The binder covers a mostly helical surface of a DUF721 domain-containing protein from the Parcubacteria group, where charged side chains lie among hydrophobic ones. Every structure and every effect on binding described here is predicted by computation, and none is measured.

The target sequence: MLMKDFDTLGAIIGRGNMKRGLGLQVEAAMVLEYCKELLVKEWPEEIAQQIRPVSVSNKILKLASKNSQLLAEMRFKETDLIEAINLKFGVEHINKIQFILI

The starting binder, a nanobody: DVQLVESGGGLVQPGGSLRLSCAASGDVSRINYMGWYRQAPGKQRELVATINTRGVAFYADSVKGRFTISRDNAKNTVYLQMNSLRPEDTAVYYCNADTGGFTTPSRNYWGQGTLVTVSS

Folding the sequences together gives this model.
């Protein structure tokens, strides 16, 4: 079993910085998964699956899709999506979304 | 709650057309999207088409170019125009609506289904 052991990361608290670094890793992965959960609230699952949350870095969420029409709809919903993510993870956790056609 | 009532199903020959209607009533102001699913005997229910409140539609690959979804917001009704029907389109067609969105609880609603049979 591989749980991330944040308590064993006590040596990490050089502690504040290391913990925040690890917190950022966990928060990024959690943001991407939460974004997937949100997308199925906005579209049927078959449509939502065409949008891929890729990364979170410097408060920017990257979303990718092969479907340009779907990305255009997501751009229209950008503020609502940012609000939903920030309600879960804290004020100003994300402040911009980049939409990537692939 | 939202109630959905489908109509327009029937028997049609291959190559024919049908138009399905789904009227929504009740708490319709919260509807985020509406659409159609279908289920053939022994198969899983599959998405056919969906349309949002802005009128933007998405389709399953199997029906693109043949089916058109549209909505009348004043009547809270969506339509599925089915052209060039094939035997593999035979199924019970269900209207679907979902309320909510990113920041609100969502609930999913289904109609009773309307049978479409495409056969010689």
């Amino acid at each position: 079993m591989l749980m991330k052991d944040f308590d064993t990361l006590g040596a990490i608290i050089g502690r504040g910085n290391m913990k925040r670094g690890l917190g950022l890793q966990v928060e990024a992965a959690m943001v991407l998964e939460y974004c997937k959960e949100l997308l199925v609230k906005e579209w049927p699952e078959e449509i939502a699956q065409q949008i891929r949350p890729v990364s979170v870095s410097n408060k920017i969420l990257k979303l990718a899709s092969k479907n340009s029409q779907l990305l255009a709809e997501m751009r229209f919903k950008e503020t609502d999506l940012i609000e939903a993510i920030n309600l879960k993870f804290g004020v100003e956790h994300i402040n911009k979304i980049q939409f990537i056609l692939i | 709650d939202v109630q959905l009532v489908e109509s327009g199903g029937g028997l049609v020959q291959p190559g024919g057309s049908l138009r399905l209607s789904c009227a929504a009533s009740g708490d319709v102001s919260r509807i985020n999207y509406m659409g159609w699913y279908r289920q053939a005997p022994g198969k899983q229910r599959e998405l056919v088409a969906t349309i949002n409140t802005r009128g933007v539609a998405f389709y399953a690959d199997s029906v693109k170019g043949r089916f058109t979804i549209s909505r009348d917001n004043a009547k809270n009704t969506v339509y599925l125009q089915m052209n060039s029907l094939r035997p593999e389109d035979t199924a019970v067609y269900y209207c679907n609506a979902d309320t909510g969105g990113f920041t609100t609880p969502s609930r999913n609603y289904w109609g009773q289904g309307t049978l479409v049979t495409v056969s010689s």

Residues are numbered sequentially along each chain, without an antibody numbering scheme. Each round makes one or more swaps in the working design, the best binder so far, and is judged against it. Swaps are always in the binder.

Q: What does p.Asp98Phe, in CDR3, do in round 1?

A: It makes a better predicted binder and becomes the working design. The aspartate only grazes target Lys41, whereas the phenylalanine lies against target Glu42, Trp43 and Pro44. The ring probably helps by covering the nonpolar tryptophan and proline while removing a negative charge near the glutamate. Nearby, binder Tyr33 gains a hydrogen bond to target Trp43.

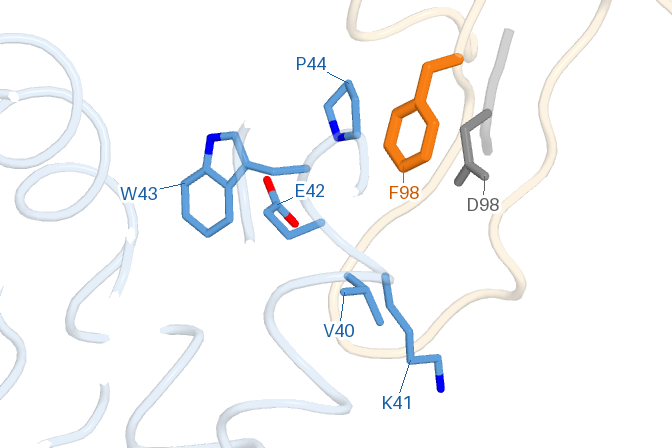
The p.Asp98Phe swap beside target residues Val40 to Pro44, with the old side chain gray, the new one orange and the target's residues blue. Each close-up shows one of several predicted models, with close polar atoms joined by dashes; the discussion ignores those that don't recur across predictions.

Q: Round 2 combines p.Asn32Ser in CDR1 with p.Thr103Tyr in CDR3. What is the result?

A: The pair gives a better predicted binder, and both swaps are carried forward. Binder position 32 hardly reaches target Glu42 before or after. Thr103 has no stable contact, but the longer tyrosine rests on target Ala84 and hydrogen-bonds to its backbone. That added reach is a plausible source of the gain, though neither swap is tested alone.

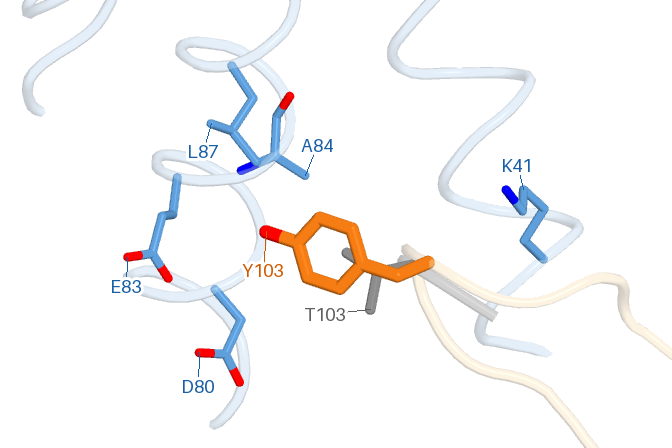
The p.Thr103Tyr swap with target Lys41, Asp80, Glu83, Ala84 and Leu87.

Q: How do p.Arg54Phe in CDR2 and p.Tyr103Asn fare in round 3?

A: This variant is a poorer predicted binder and is set aside. Binder Arg54 forms a salt bridge with target Glu73, which uncharged phenylalanine cannot replace. The short asparagine also gives up the tyrosine's hold on target Ala84. Neither new residue keeps a lasting contact, so either loss could matter.

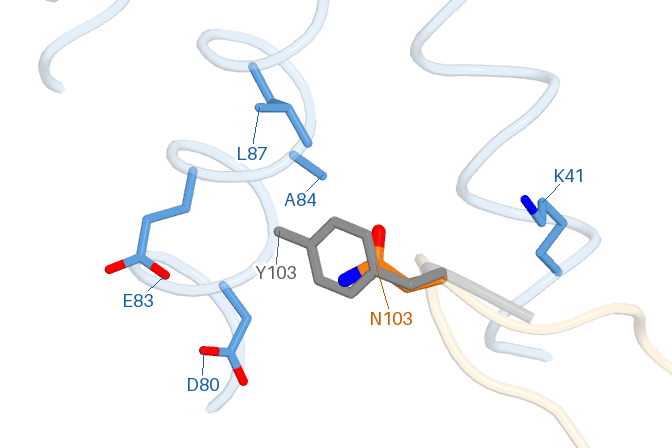
The p.Tyr103Asn swap with target Lys41, Asp80, Glu83, Ala84 and Leu87.

Q: What follows from p.Arg54Ile with p.Ser106Val, in CDR3, in round 4?

A: A poorer predicted binder results, so neither swap stays. Isoleucine loses the salt bridge to target Glu73 and finds no steady partner, while valine sits against target Lys41 as the serine does. The lost charge pair is the likelier cause, although binder Phe102 also slips off target Lys77.

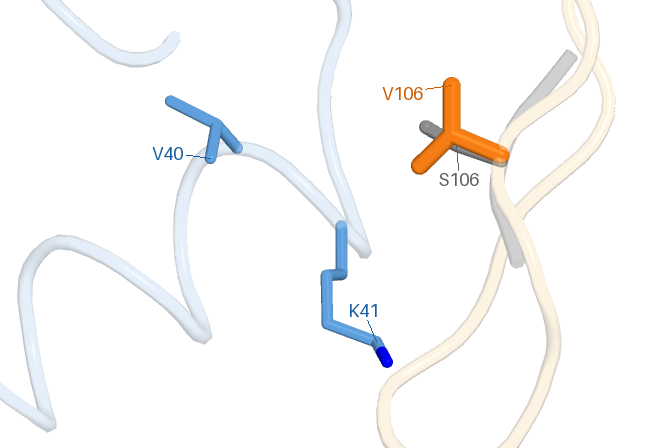
The p.Ser106Val swap near target Val40 and Lys41, with the old binder laid onto the new pose.

Q: Round 5 tries p.Ser106Pro alone. How does it compare?

A: It is about as good a predicted binder, and the working design keeps its serine. Proline preserves the contact with target Lys41, suggesting that the hydroxyl is unnecessary there. A backbone hydrogen bond from binder Phe102 to that lysine disappears at no evident cost.

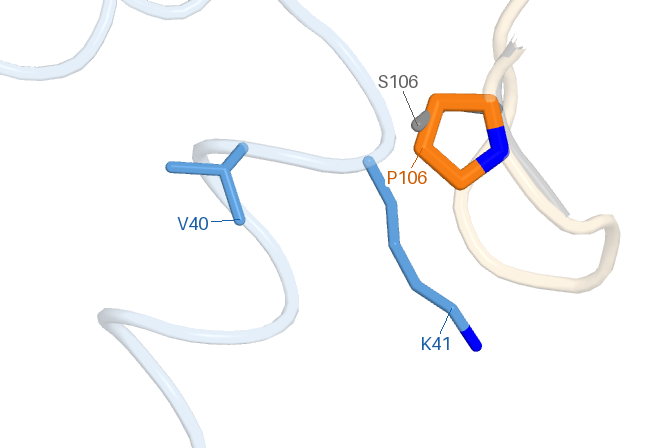
The p.Ser106Pro swap near target Val40 and Lys41.

Q: What happens with p.Tyr33Asn, in CDR1, in round 6?

A: Predicted binding is essentially unchanged, and the swap is not adopted. The tyrosine touches target Trp43 and Pro44 and hydrogen-bonds to the former, while asparagine keeps only Pro44. Binder Phe58 gains contact with target Trp43, which may compensate.

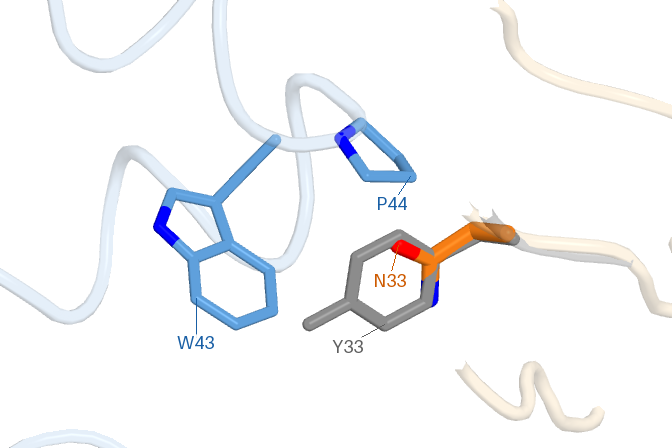
The p.Tyr33Asn swap with target Trp43 and Pro44.

Q: Where do the CDR3 swaps p.Phe98Gln and p.Thr104Asp lead in round 7?

A: They lead to a poorer predicted binder and are dropped. Glutamine trades the ring's packing on target Glu42, Trp43 and Pro44 for hydrogen bonds to the backbone of target Val40 and Lys41. Binder position 104, which had only brushed that lysine, now bonds to it through its own backbone, while binder Gly101 loses its bond there. The new polar contacts apparently do not repay what is lost.

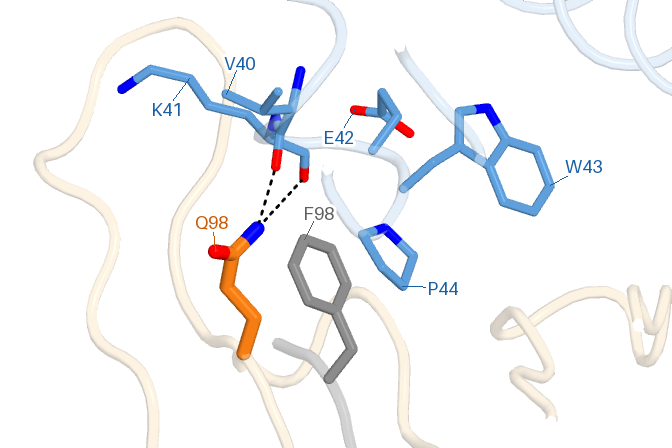
The p.Phe98Gln swap beside target residues Val40 to Pro44.

Q: What does round 8 show for p.Thr104Ile?

A: The variant is neither a better nor a poorer predicted binder, and threonine stays. Both side chains merely skim target Lys41, so extra hydrophobic bulk seems to have little to cover.

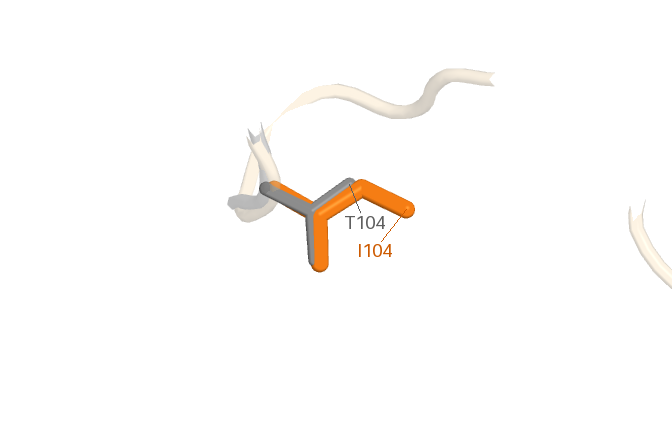
The p.Thr104Ile swap, with no target residue close enough to be drawn.

Q: Round 9 pairs p.Tyr33Trp with p.Thr50Ala in CDR2. How does that turn out?

A: The outcome is a better predicted binder, which takes over as the working design. Tryptophan forgoes the tyrosine's hydrogen bond but keeps target Trp43 and Pro44 and extends to target Ile47 and Leu70. Binder position 50, shortened to alanine, largely withdraws from that isoleucine. The small residue may make room for the broad ring on this hydrophobic patch, but their contributions cannot be separated.

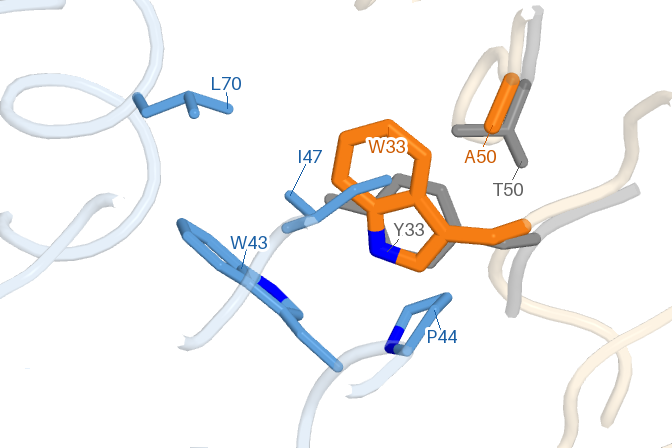
The p.Tyr33Trp and p.Thr50Ala swaps with target Trp43, Pro44, Ile47 and Leu70.

Q: What comes of p.Arg54Tyr and p.Gly101Ala, in CDR3, in round 10?

A: Together they make a far poorer predicted binder and are discarded. Tyrosine scarcely meets target Glu73, losing both the salt bridge and the arginine's contact with target Phe76. Alanine retains the glycine's backbone hydrogen bond with target Lys41, but neighboring binder Phe102 loses its own. The added methyl may strain the loop, though the contacts alone do not explain so large a drop.

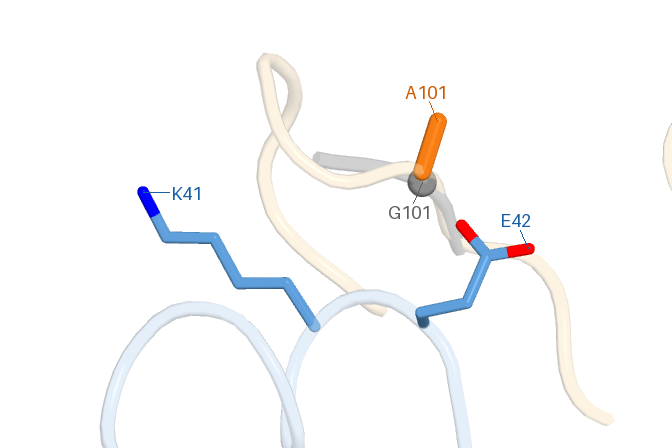
The p.Gly101Ala swap with target Lys41 and Glu42.

Q: How does round 11 go, with p.Trp33Phe and the CDR3 swap p.Phe102Val?

A: The design comes out a poorer predicted binder, and the working design stands. The smaller ring at binder position 33 no longer reaches target Leu70. Binder Phe102 nestles among target Leu38, Glu42, Lys77, Asp80, Leu81 and Ala84, and valine retains only Leu38 of that packing. Its backbone hydrogen bonds survive, which points to lost side-chain bulk at one or both positions.

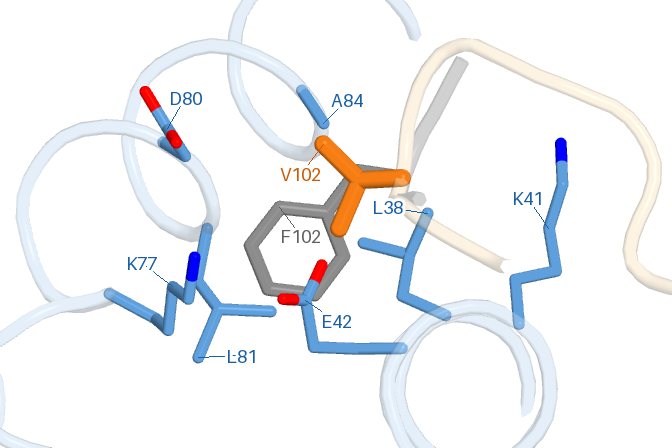
The p.Phe102Val swap with target Leu38, Lys41, Glu42, Lys77, Asp80, Leu81 and Ala84.

Q: In round 12, p.Arg54Tyr is joined by p.Phe98Tyr. What is the effect?

A: This is a poorer predicted binder, and it is not kept. The salt bridge to target Glu73 is again missing. Binder Tyr98 stays on target Trp43 and Pro44, leaves Glu42, and adds hydrogen bonds to the backbone of target Val40 and Trp43. The decline is milder than in round 10, which shares p.Arg54Tyr, so the accompanying swap appears to matter too.

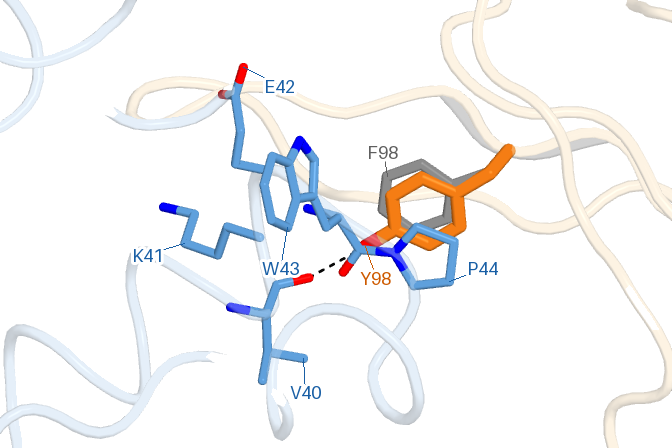
The p.Phe98Tyr swap beside target residues Val40 to Pro44.

Q: What do p.Phe98Ile and p.Tyr103Leu do in round 13?

A: They yield a much poorer predicted binder, and both are left behind. Isoleucine touches the same target residues as the phenylalanine, though a branched chain may fit them less well than a flat ring. Leucine loses the hydrogen bond to target Ala84 and places a greasy group against acidic target Asp80 and Glu83. Binder Trp33 also leaves target Leu70, and binder Gly101 loses its bond with target Lys41, suggesting a wider disturbance.

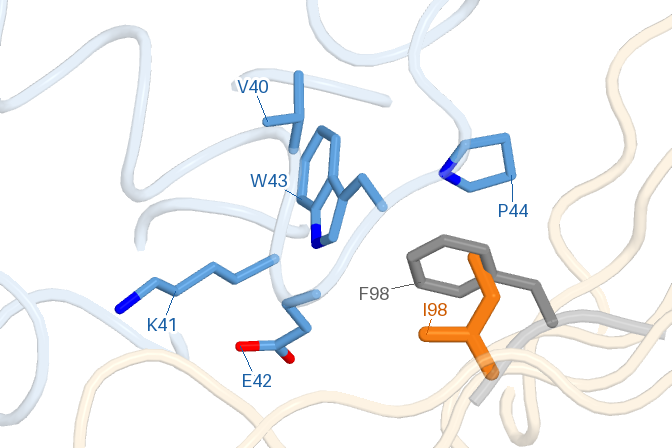
The p.Phe98Ile swap beside target residues Val40 to Pro44.

Q: Round 14 brings p.Trp33Asn and p.Phe98Leu. How does the design respond?

A: It becomes a far poorer predicted binder and is passed over. Asparagine bonds to the backbone of target Glu42 and keeps Pro44, but abandons target Trp43, Ile47 and Leu70. Leucine holds the phenylalanine's partners, while binder Phe102 loses its backbone bonds to target Lys41 and Glu42. Asparagine is tolerated in round 6, but there it replaces tyrosine, with binder Phe98 and Thr50 present. Removing both rings from this patch may be what costs so much.

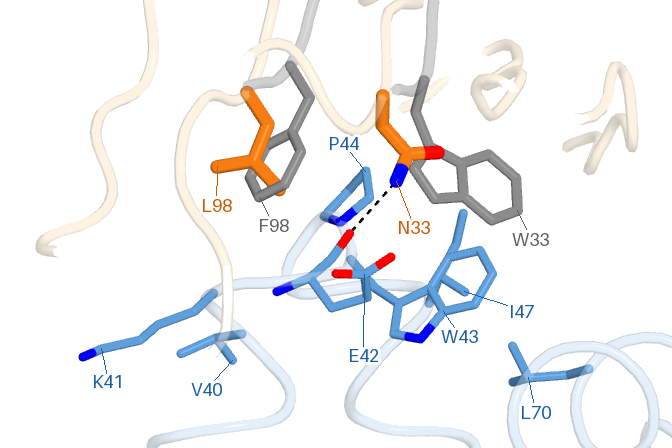
The p.Phe98Leu and p.Trp33Asn swaps with target residues Val40 to Pro44, Ile47 and Leu70.

Q: What is the outcome of p.Tyr103His in round 15?

A: It is a comparable predicted binder, and tyrosine remains. Histidine still lies on target Ala84 but makes no hydrogen bond to it. That bond therefore seems dispensable when a polar ring occupies the spot.

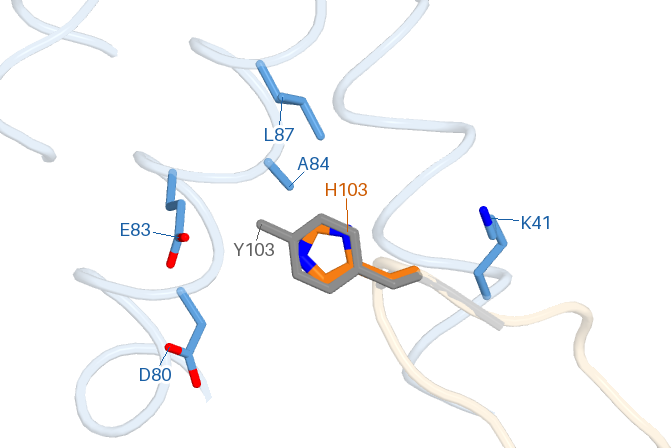
The p.Tyr103His swap with target Lys41, Asp80, Glu83, Ala84 and Leu87.

Q: How does p.Thr104Asp fare by itself in round 16?

A: Predicted binding stays about level, so the working design is unchanged. Like threonine, aspartate only grazes target Lys41 and forms no salt bridge. This suggests that p.Phe98Gln drives the decline in round 7, although the surrounding design has since changed.

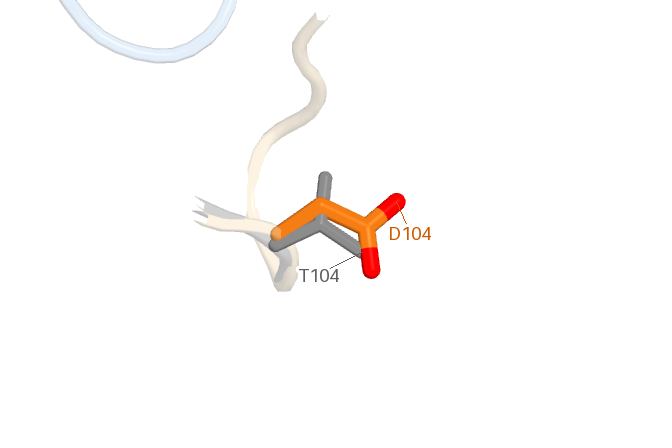
The p.Thr104Asp swap, with no target residue close enough to be drawn.

Q: What does p.Ser106Asn do in round 17?

A: The result is a similar predicted binder, and the swap is not taken up. Asparagine keeps the contact with target Lys41 and adds a hydrogen bond to the backbone of target Val40. The bond brings no clear benefit, perhaps because it only replaces bonds to water.

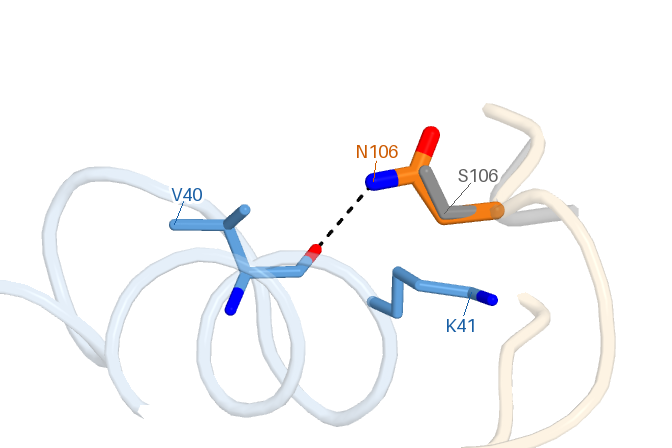
The p.Ser106Asn swap near target Val40 and Lys41.

The best design overall is the one from round 9, carrying p.Asn32Ser, p.Tyr33Trp, p.Thr50Ala, p.Asp98Phe and p.Thr103Tyr. It is a far better predicted binder than the start, and its interface is modelled with confidence.

Its sequence: DVQLVESGGGLVQPGGSLRLSCAASGDVSRISWMGWYRQAPGKQRELVAAINTRGVAFYADSVKGRFTISRDNAKNTVYLQMNSLRPEDTAVYYCNAFTGGFYTPSRNYWGQGTLVTVSS

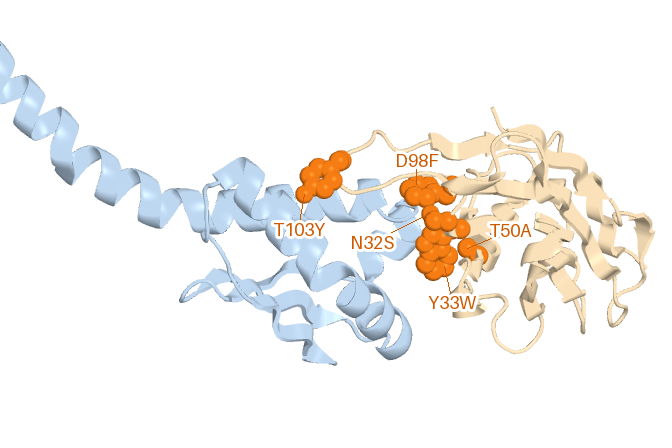
The whole final complex, with the target pale blue, the binder pale orange and the side chains that differ from the start as orange spheres.

For this target, the predictions favor aromatic cover over the patch formed by its Trp43, Pro44, Ile47 and Leu70. Binder Phe98 has the most direct support, and Trp33 does well alongside a small Ala50. They also favor a large ring at binder position 102, between target Leu38 and Leu81, and a polar ring, tyrosine or histidine, at binder position 103 over target Ala84. Binder Arg54 supplies the positive partner for target Glu73. Every variant without it is a poorer predicted binder, though each carries another swap as well.

Binder positions 104 and 106 tolerate varied side chains but show no gain from them. On these predictions, the changes to avoid are removing the charge at binder position 54, shrinking the rings at 33, 98 and 102, and trading hydrophobic packing for extra hydrogen bonds. Binder Gly101, whose backbone pairs with that of target Lys41, is also safest left alone.